# Tuning a helical minibinder against a Devosia Rap1a immunity domain protein

Target, a Rap1a immunity protein domain-containing protein from Devosia: MRGLTLTAVLLLVAPAGAEEPSAWQQQKCALYANAWARALDSIGSDDINYNFLATNENFIASGCTEQIAICPRSTQERDIADLLTLVMMNEGSASTFLPFRCSTD

Starting binder, 89 residues: SDKEVAKDFRERYIKIYNKNFKKFKEKILSMDIEYLEDQIDDVEDAIEFFKEMYKDADPEERKKIKKIIKDLKDLLKEVKKKLKKFKKQ

Backbone model:
């Protein structure tokens, strides 16, 4: 029987001004996460590559801070990417926030 | 092919930006000062994004991308001007 209830109040004391996301960054990620969920519901995910799905989920889970890139290829992936790009632009978020890139090579 | 996918990606981005740039600009310029300061880096990064896209684009695409880059540079100037006025208050 372990009676270890030393509640480590793990005060994650973030260093001031260095590692906390700005309010705008937090809002962008919240907007993106909501738009992502709605895009999946409205467009569907039957033809979504696992890597496309996992990359977006990991991006959101990281607070939209991971520098990742994924190229939308299927019709559903491209339609989802278009919807997310439009929604985020309407909120004032530039294209570089979104994780979509397609190499020419 | 990868070239066809990349071309489709460029064409979709160009179309979305051209159609929606006015609303995008209006939203950015309506933001509170704290958010507006973050936009300098965001708009600079967008300019670089389209400069990279320009390198692979055909001549018709390049005309459209050049216009988007010009519009983004003008927006950047407006953001900086608004921040300067606010900080003088």

The binder meets the site mainly through two helices. Helix 1 runs past the target's Arg73 and Phe100 to Thr104, along a target helix bearing Arg78, Asp79, Asp82 and Met89, and on to the loop at Gly92 to Ala94. Helix 2 faces the target's Ser22, Trp24, Lys28 and Thr96.

All structures and binding effects here come from computation, with nothing measured. Every mutation is in the binder, and each mutant is built on and compared with the working design, meaning the best so far.

## Helix 1 and the Gly92 loop

D8A+R12Q+F24Y+I28H is predicted to weaken binding sharply. Binder Asp8 had a salt bridge to target Arg78, and binder Arg12 had bridges to Asp79 and Asp82. Alanine only touches Arg78, while glutamine offers neutral hydrogen bonds to Arg78 and Asp82. The new Tyr24 keeps phenylalanine's contacts, and His28 adds a hydrogen bond to the target's Gly92 backbone. Lost charge pairing is a plausible cause, though no mutation is tested alone. The starting sequence remains the working design.

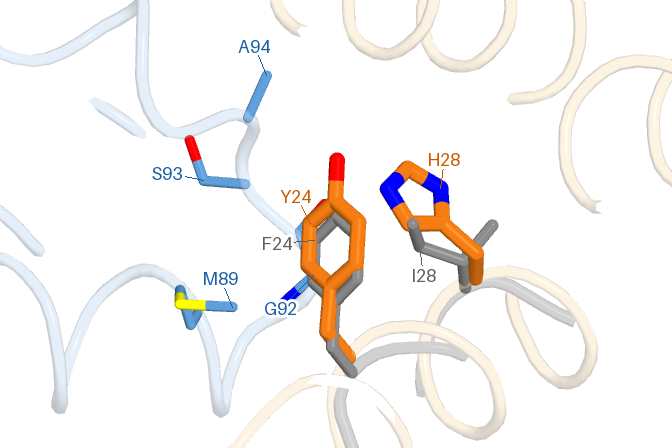
F24Y+I28H beside target Met89 and Gly92 to Ala94, with old side chains gray, new ones orange and target residues blue. Each close-up shows one of several predicted models, with close polar atoms joined by dashes; the discussion ignores those that don't recur across predictions.

With D2Y+F9V+K27M+D42Q, predicted affinity falls steeply. The mutant cannot be placed reliably on the target, so its contacts are unknown. It gives up the salt bridges from binder Asp2 to target Arg73 and from binder Asp42 to target Lys28. It also replaces Lys27, which lay against target Glu91, and removes the Phe9 ring from the target's Pro72 and Phe100 to Cys102. Any of these could matter.

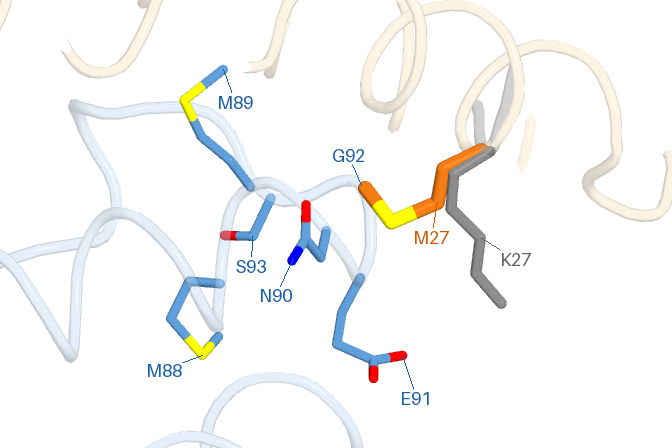
K27M laid onto the earlier design's pose, near target Asn90, Glu91 and Gly92.

I16R+Y17L+I28N+D45N is predicted to diminish binding greatly. Binder Ile16 rested against target Asp82 and Thr85. Arginine there forms a salt bridge to Asp82 but leaves Thr85, and binder Arg12 loses its bridge to Asp79, so the neighboring arginines may be competing. Leu17 keeps target Met89 without tyrosine's hydrogen bonds to Ser95. Asn28 trades packing for a hydrogen bond to the target's Gly92 backbone, and Asn45 only grazes Thr96.

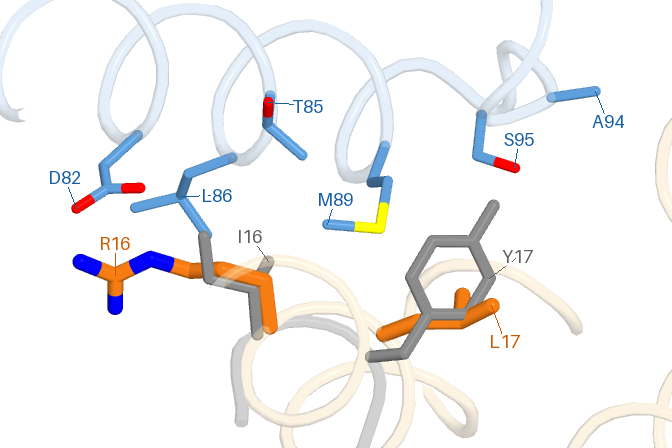
I16R+Y17L with target Asp82, Thr85, Met89 and Ser95.

Predicted affinity falls with A6D+F24D+I28M+Y35F. The binder's Phe24 covered target Met89 and the Gly92 to Ala94 loop. Aspartate hydrogen-bonds to that loop's backbone instead, which may not repay the cost of burying a charge in place of a ring. Binder Asp6 gains a hydrogen bond to the target's Thr104 backbone, Met28 extends to Ala94, and Phe35 lacks the hydroxyl that bonded to target Gln27. None of these mutations is kept.

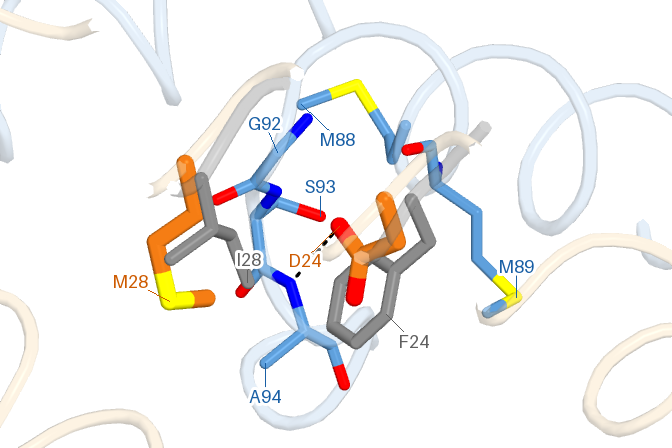
F24D+I28M against target Met89, Gly92, Ser93 and Ala94.

## Around the target's Ser95 and Trp24

Y13R+D38E is predicted to boost binding. In helix 1, Arg13 keeps tyrosine's contacts with target Thr85 and Ser95 and adds a hydrogen bond to Ser95. Arginine's long stem can pack while its tip donates hydrogen bonds, which may suit these small polar residues. In helix 2, Glu38 bonds to target Ser22 and touches Trp24, just as aspartate did. The contacts point to Arg13, but the credit cannot be divided. Both mutations enter the working design.

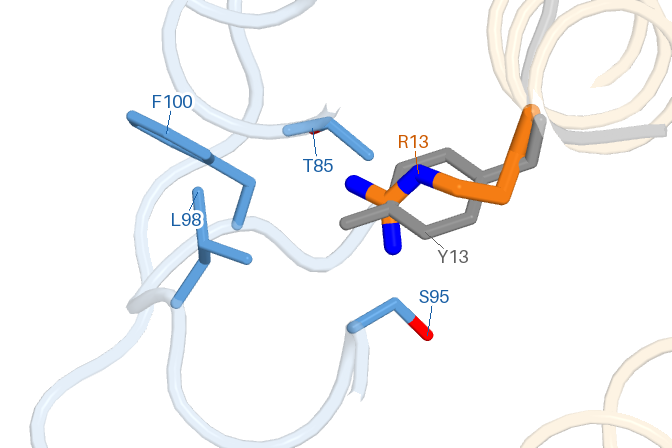
Y13R among target Thr85, Ser95, Leu98 and Phe100.

I28E+M31Q+E38D+D42W is predicted to weaken binding. Binder Trp42 reaches target Thr96 and Phe97 but gives up aspartate's hydrogen bond to Trp24 and salt bridge to Lys28. Binder Asp38 takes over that bridge while losing Ser22. Glu28 scarcely meets target Gly92, and Gln31 swaps methionine's packing against Trp24 and Gly92 for a hydrogen bond to the Glu91 backbone. Thinner nonpolar cover over the target's Gly92 may contribute, and the mutant is dropped.

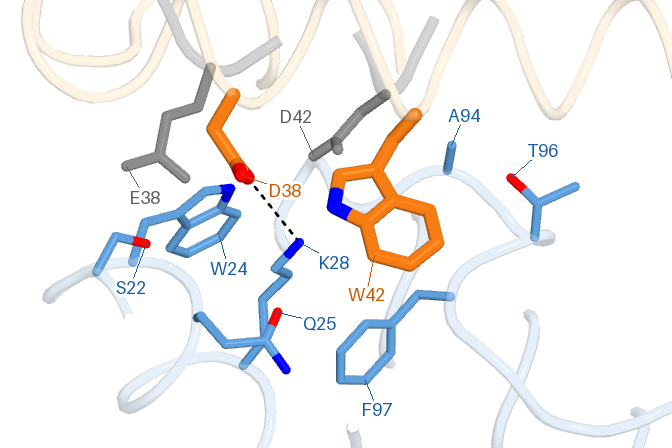
D42W+E38D near target Ser22, Trp24, Lys28, Thr96 and Phe97.

For I16V+Y17V, predicted affinity is essentially unchanged. Binder Val16 still meets target Asp82 and Thr85, and adds Leu86. Val17 retains Met89 but cannot hydrogen-bond to Ser95. This suggests that the tyrosine's hydrogen bonds are dispensable and that modest nonpolar side chains can serve at both positions. With no gain, the working design stays as it is.

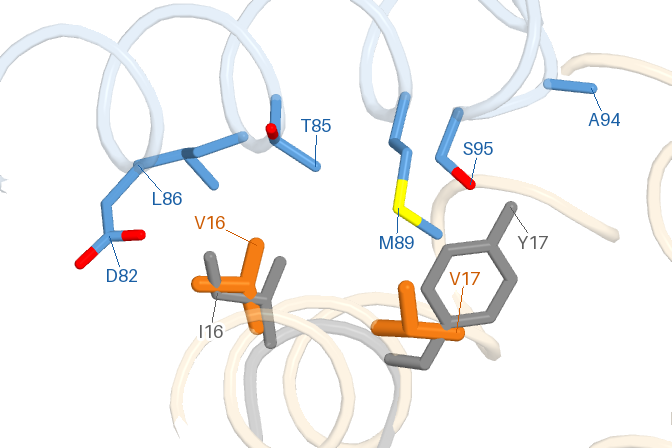
I16V+Y17V facing target Asp82, Thr85, Leu86, Met89 and Ser95.

## The Asp82 patch and the Phe100 loop

R12H+I28W is predicted to diminish binding. Binder His12 hydrogen-bonds to target Asp82, but it is shorter than arginine and usually neutral, and the salt bridges to Asp79 and Asp82 disappear. Despite its size, Trp28 only brushes target Gly92, which binder Met31 also leaves. As with glutamine at 12, the result suggests that a hydrogen bond is a poor substitute for charge, although position 28 changes in both mutants.

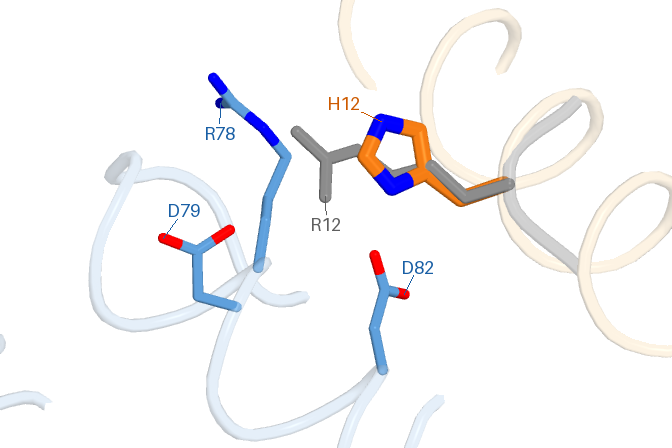
R12H opposite target Arg78, Asp79 and Asp82.

Predicted affinity falls for A6P+Y17E+K27Y+A46S. Binder Pro6 adds target Cys71 to alanine's Cys102 contact, but proline tends to disturb helices, and the nearby salt bridge from binder Asp2 to target Arg73 is lost. Glu17 keeps a hydrogen bond to Ser95 while putting a charge against the target's nonpolar Met89. Tyr27 lies on target Glu91 and Gly92 as lysine did, without the complementary charge. Ser46 remains as marginal as alanine.

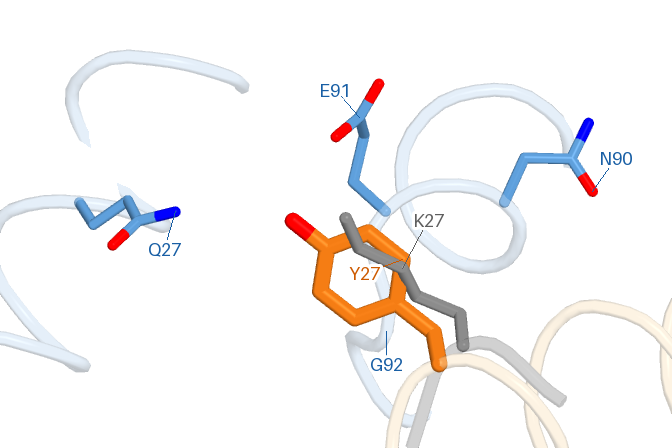
K27Y beside target Gln27, Asn90, Glu91 and Gly92.

V5W+F9M+E38M+D42I is predicted to weaken binding severely. Binder Trp5 spreads from target Arg73 onto Cys71 and Cys102, while Met9 loses the Cys102 contact that phenylalanine made. A flexible chain may fill this spot less well than a flat ring. On helix 2, Met38 and Ile42 both touch target Trp24, but the hydrogen bonds to Ser22 and Trp24 and the salt bridge to Lys28 are gone. The added hydrophobic bulk evidently does not compensate.

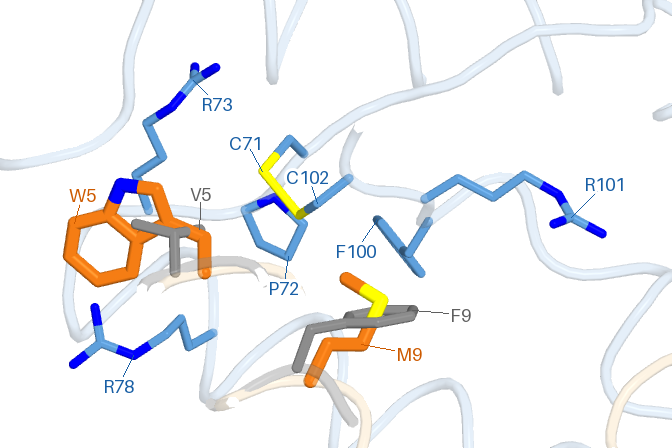
F9M+V5W by target Cys71 to Arg73 and Phe100 to Cys102.

R12Y+Y17L brings a large fall in predicted affinity. Binder Tyr12 hydrogen-bonds to target Asp82, Thr85 and nearby backbone, yet has no charge to pair with Asp79 or Asp82. Leu17 again keeps Met89 and loses Ser95. Since valine at 17 lost the same bonds harmlessly, suspicion falls on position 12, though leucine itself may also fit poorly.

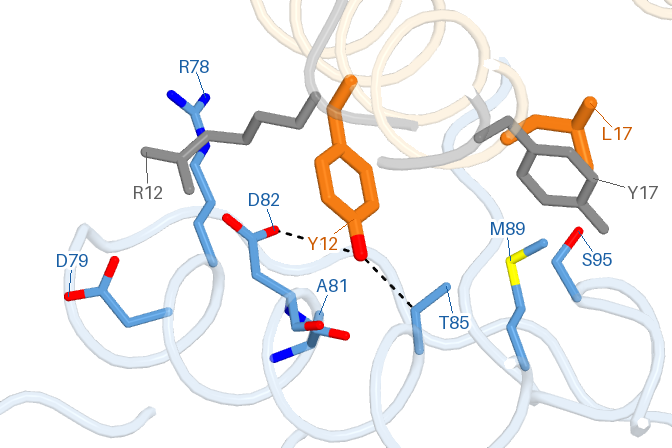
R12Y+Y17L along target Asp79, Asp82, Thr85, Met89 and Ser95.

K3E+F9L+R12N+A46S is predicted to diminish binding. Binder Leu9 holds target Pro72 and Arg101 but lets go of Phe100 and Cys102. Asn12 is another neutral hydrogen-bond partner for target Asp82 in place of salt bridges. Binder positions 3 and 46 hardly engage the target before or after, so 9 and 12 are the likelier causes.

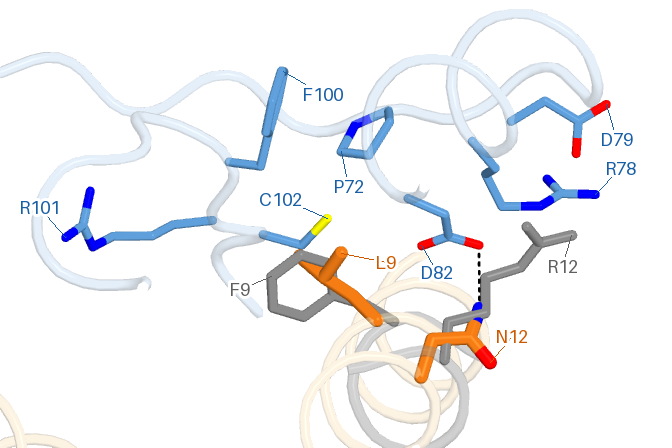
F9L+R12N with target Pro72, Asp79, Asp82 and Phe100 to Cys102.

V5F+F9H+R12K+D42P leaves predicted affinity about level. Binder Lys12 loses target Asp79 but keeps a salt bridge to Asp82, which supports positive charge as the feature that matters. His9 retains target Phe100 and Cys102, suggesting that another flat ring can stand in for phenylalanine. Phe5 touches target Arg73 as valine did. Pro42 abandons the target's Trp24 and Lys28 at no evident net cost. The working design still carries only Y13R+D38E.

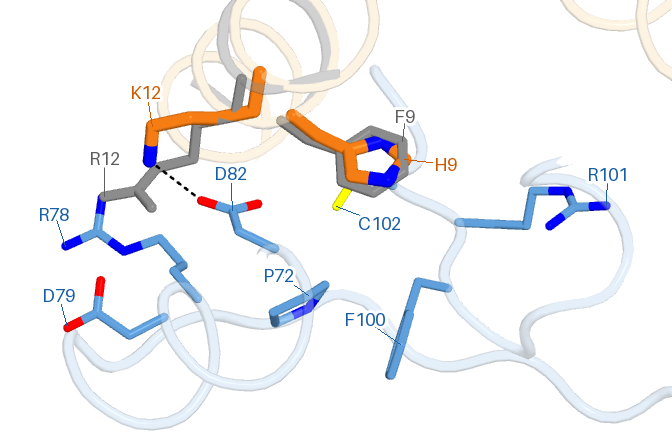
F9H+R12K with target Asp79, Asp82, Phe100 and Cys102.

## The Ala94 to Thr96 stretch and the edges of the site

D2N+Y17F+N20A+A46E is predicted to strengthen binding. Binder Ala46 hardly reached the target, whereas glutamate lies against Ala94 and Ser95 and hydrogen-bonds to the Ser95 side chain and the Ser95 and Thr96 backbone. A carboxylate is well suited to accepting such bonds. Phe17 gives up tyrosine's bonds to Ser95 but stays on target Met89, where Ala20 joins it after asparagine's contact with Leu86 is lost.

At the binder's N-terminus, Asn2 exchanges the salt bridge to target Arg73 for hydrogen bonds to Arg73 and the Asp105 backbone. Glu46 is an attractive explanation for the gain, but it is not isolated. All four mutations join the working design.

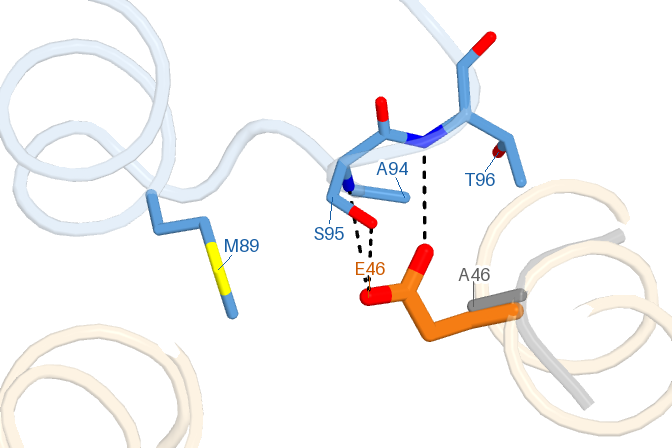
A46E next to target Met89, Ala94, Ser95 and Thr96.

With A6F+K23R, predicted affinity holds steady. Binder Phe6 extends alanine's contact with target Thr104 to Cys102 and Ser103, while binder Asp56 loses Thr104. Arg23 touches target Asn90 just as lysine did. This edge seems to accept extra bulk without rewarding it, and neither mutation is kept.

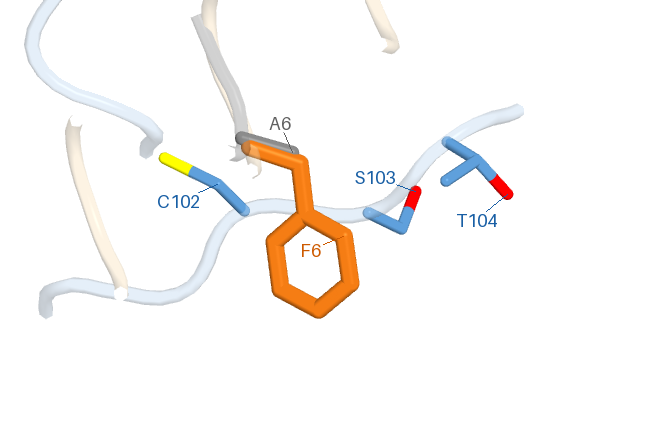
A6F against target Cys102, Ser103 and Thr104.

I16V+D42I is predicted to have little effect on binding. Binder Val16 preserves the contacts with target Asp82, Thr85 and Leu86. Ile42 gives up the salt bridge to target Lys28 and only skims the surface. Together with the proline result, this suggests the bridge is expendable, and that the earlier severe loss involving D42I owed more to its companion mutations. The working design is unchanged.

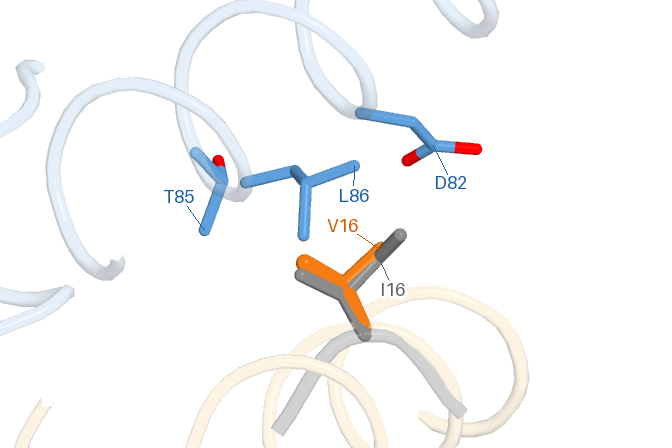
I16V over target Asp82, Thr85 and Leu86.

Predicted affinity also stays much the same with V5A+R13K+Y35A+Q39G. Binder Ala5 draws back from target Arg73, and Lys13 loses the hydrogen bond to Ser95. Ala35 keeps target Trp24 but not Ala23, and Gly39 loses glutamine's bond to the Gly92 backbone. The contacts don't explain why so much trimming is tolerated, and the result cautions against crediting Arg13's hydrogen bond for the earlier gain. These mutations are not adopted.

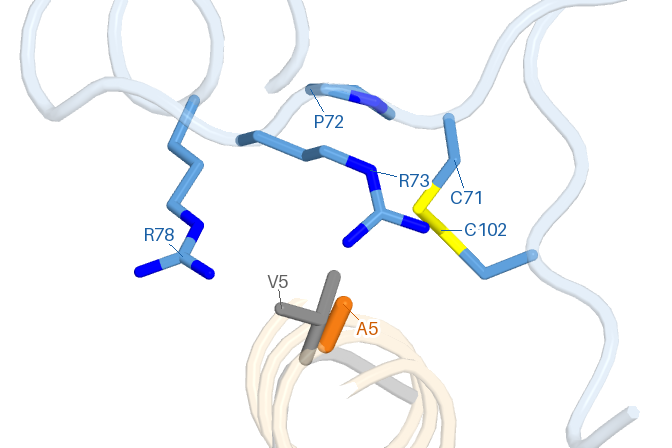
V5A near target Cys71, Pro72, Arg73, Arg78 and Cys102.

## The interface as a whole

The best design is D2N+Y13R+Y17F+N20A+D38E+A46E. Its modelled interface is confident, and its predicted affinity is far above that of the starting binder.

Final sequence: SNKEVAKDFRERRIKIFNKAFKKFKEKILSMDIEYLEEQIDDVEDEIEFFKEMYKDADPEERKKIKKIIKDLKDLLKEVKKKLKKFKKQ

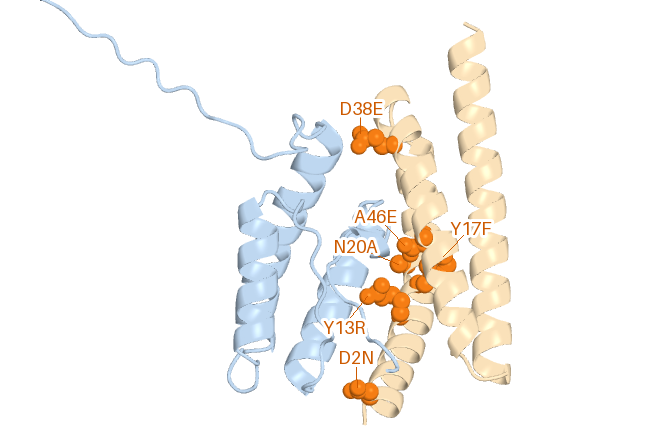
The final complex, with the target pale blue, the binder pale orange and side chains that differ from the start as orange spheres.

Because mutations come in groups, the preferences at individual positions are inferences. Most consistently, the predictions favor a positive side chain at binder position 12, paired with target Asp82. They also favor a flat ring at 9 against the target's Phe100 and Cys102, a compact nonpolar residue at 16, and Phe17, Ala20 and Phe24 around target Met89. Arg13 and Glu46 at target Ser95, Glu38 at Ser22 and Asn2 at Arg73 all belong to favored combinations. Binder Ile28 at target Gly92 is worth keeping, since every mutant replacing it has lower predicted affinity.

The predictions disfavor mutants with a neutral residue at binder position 12, a nonaromatic one at 9, a charge at 16, 17 or 24, or leucine at 17. Binder positions 5, 6, 23, 35, 39 and 42 each tolerate some substitutions, but extra bulk there brings no predicted gain.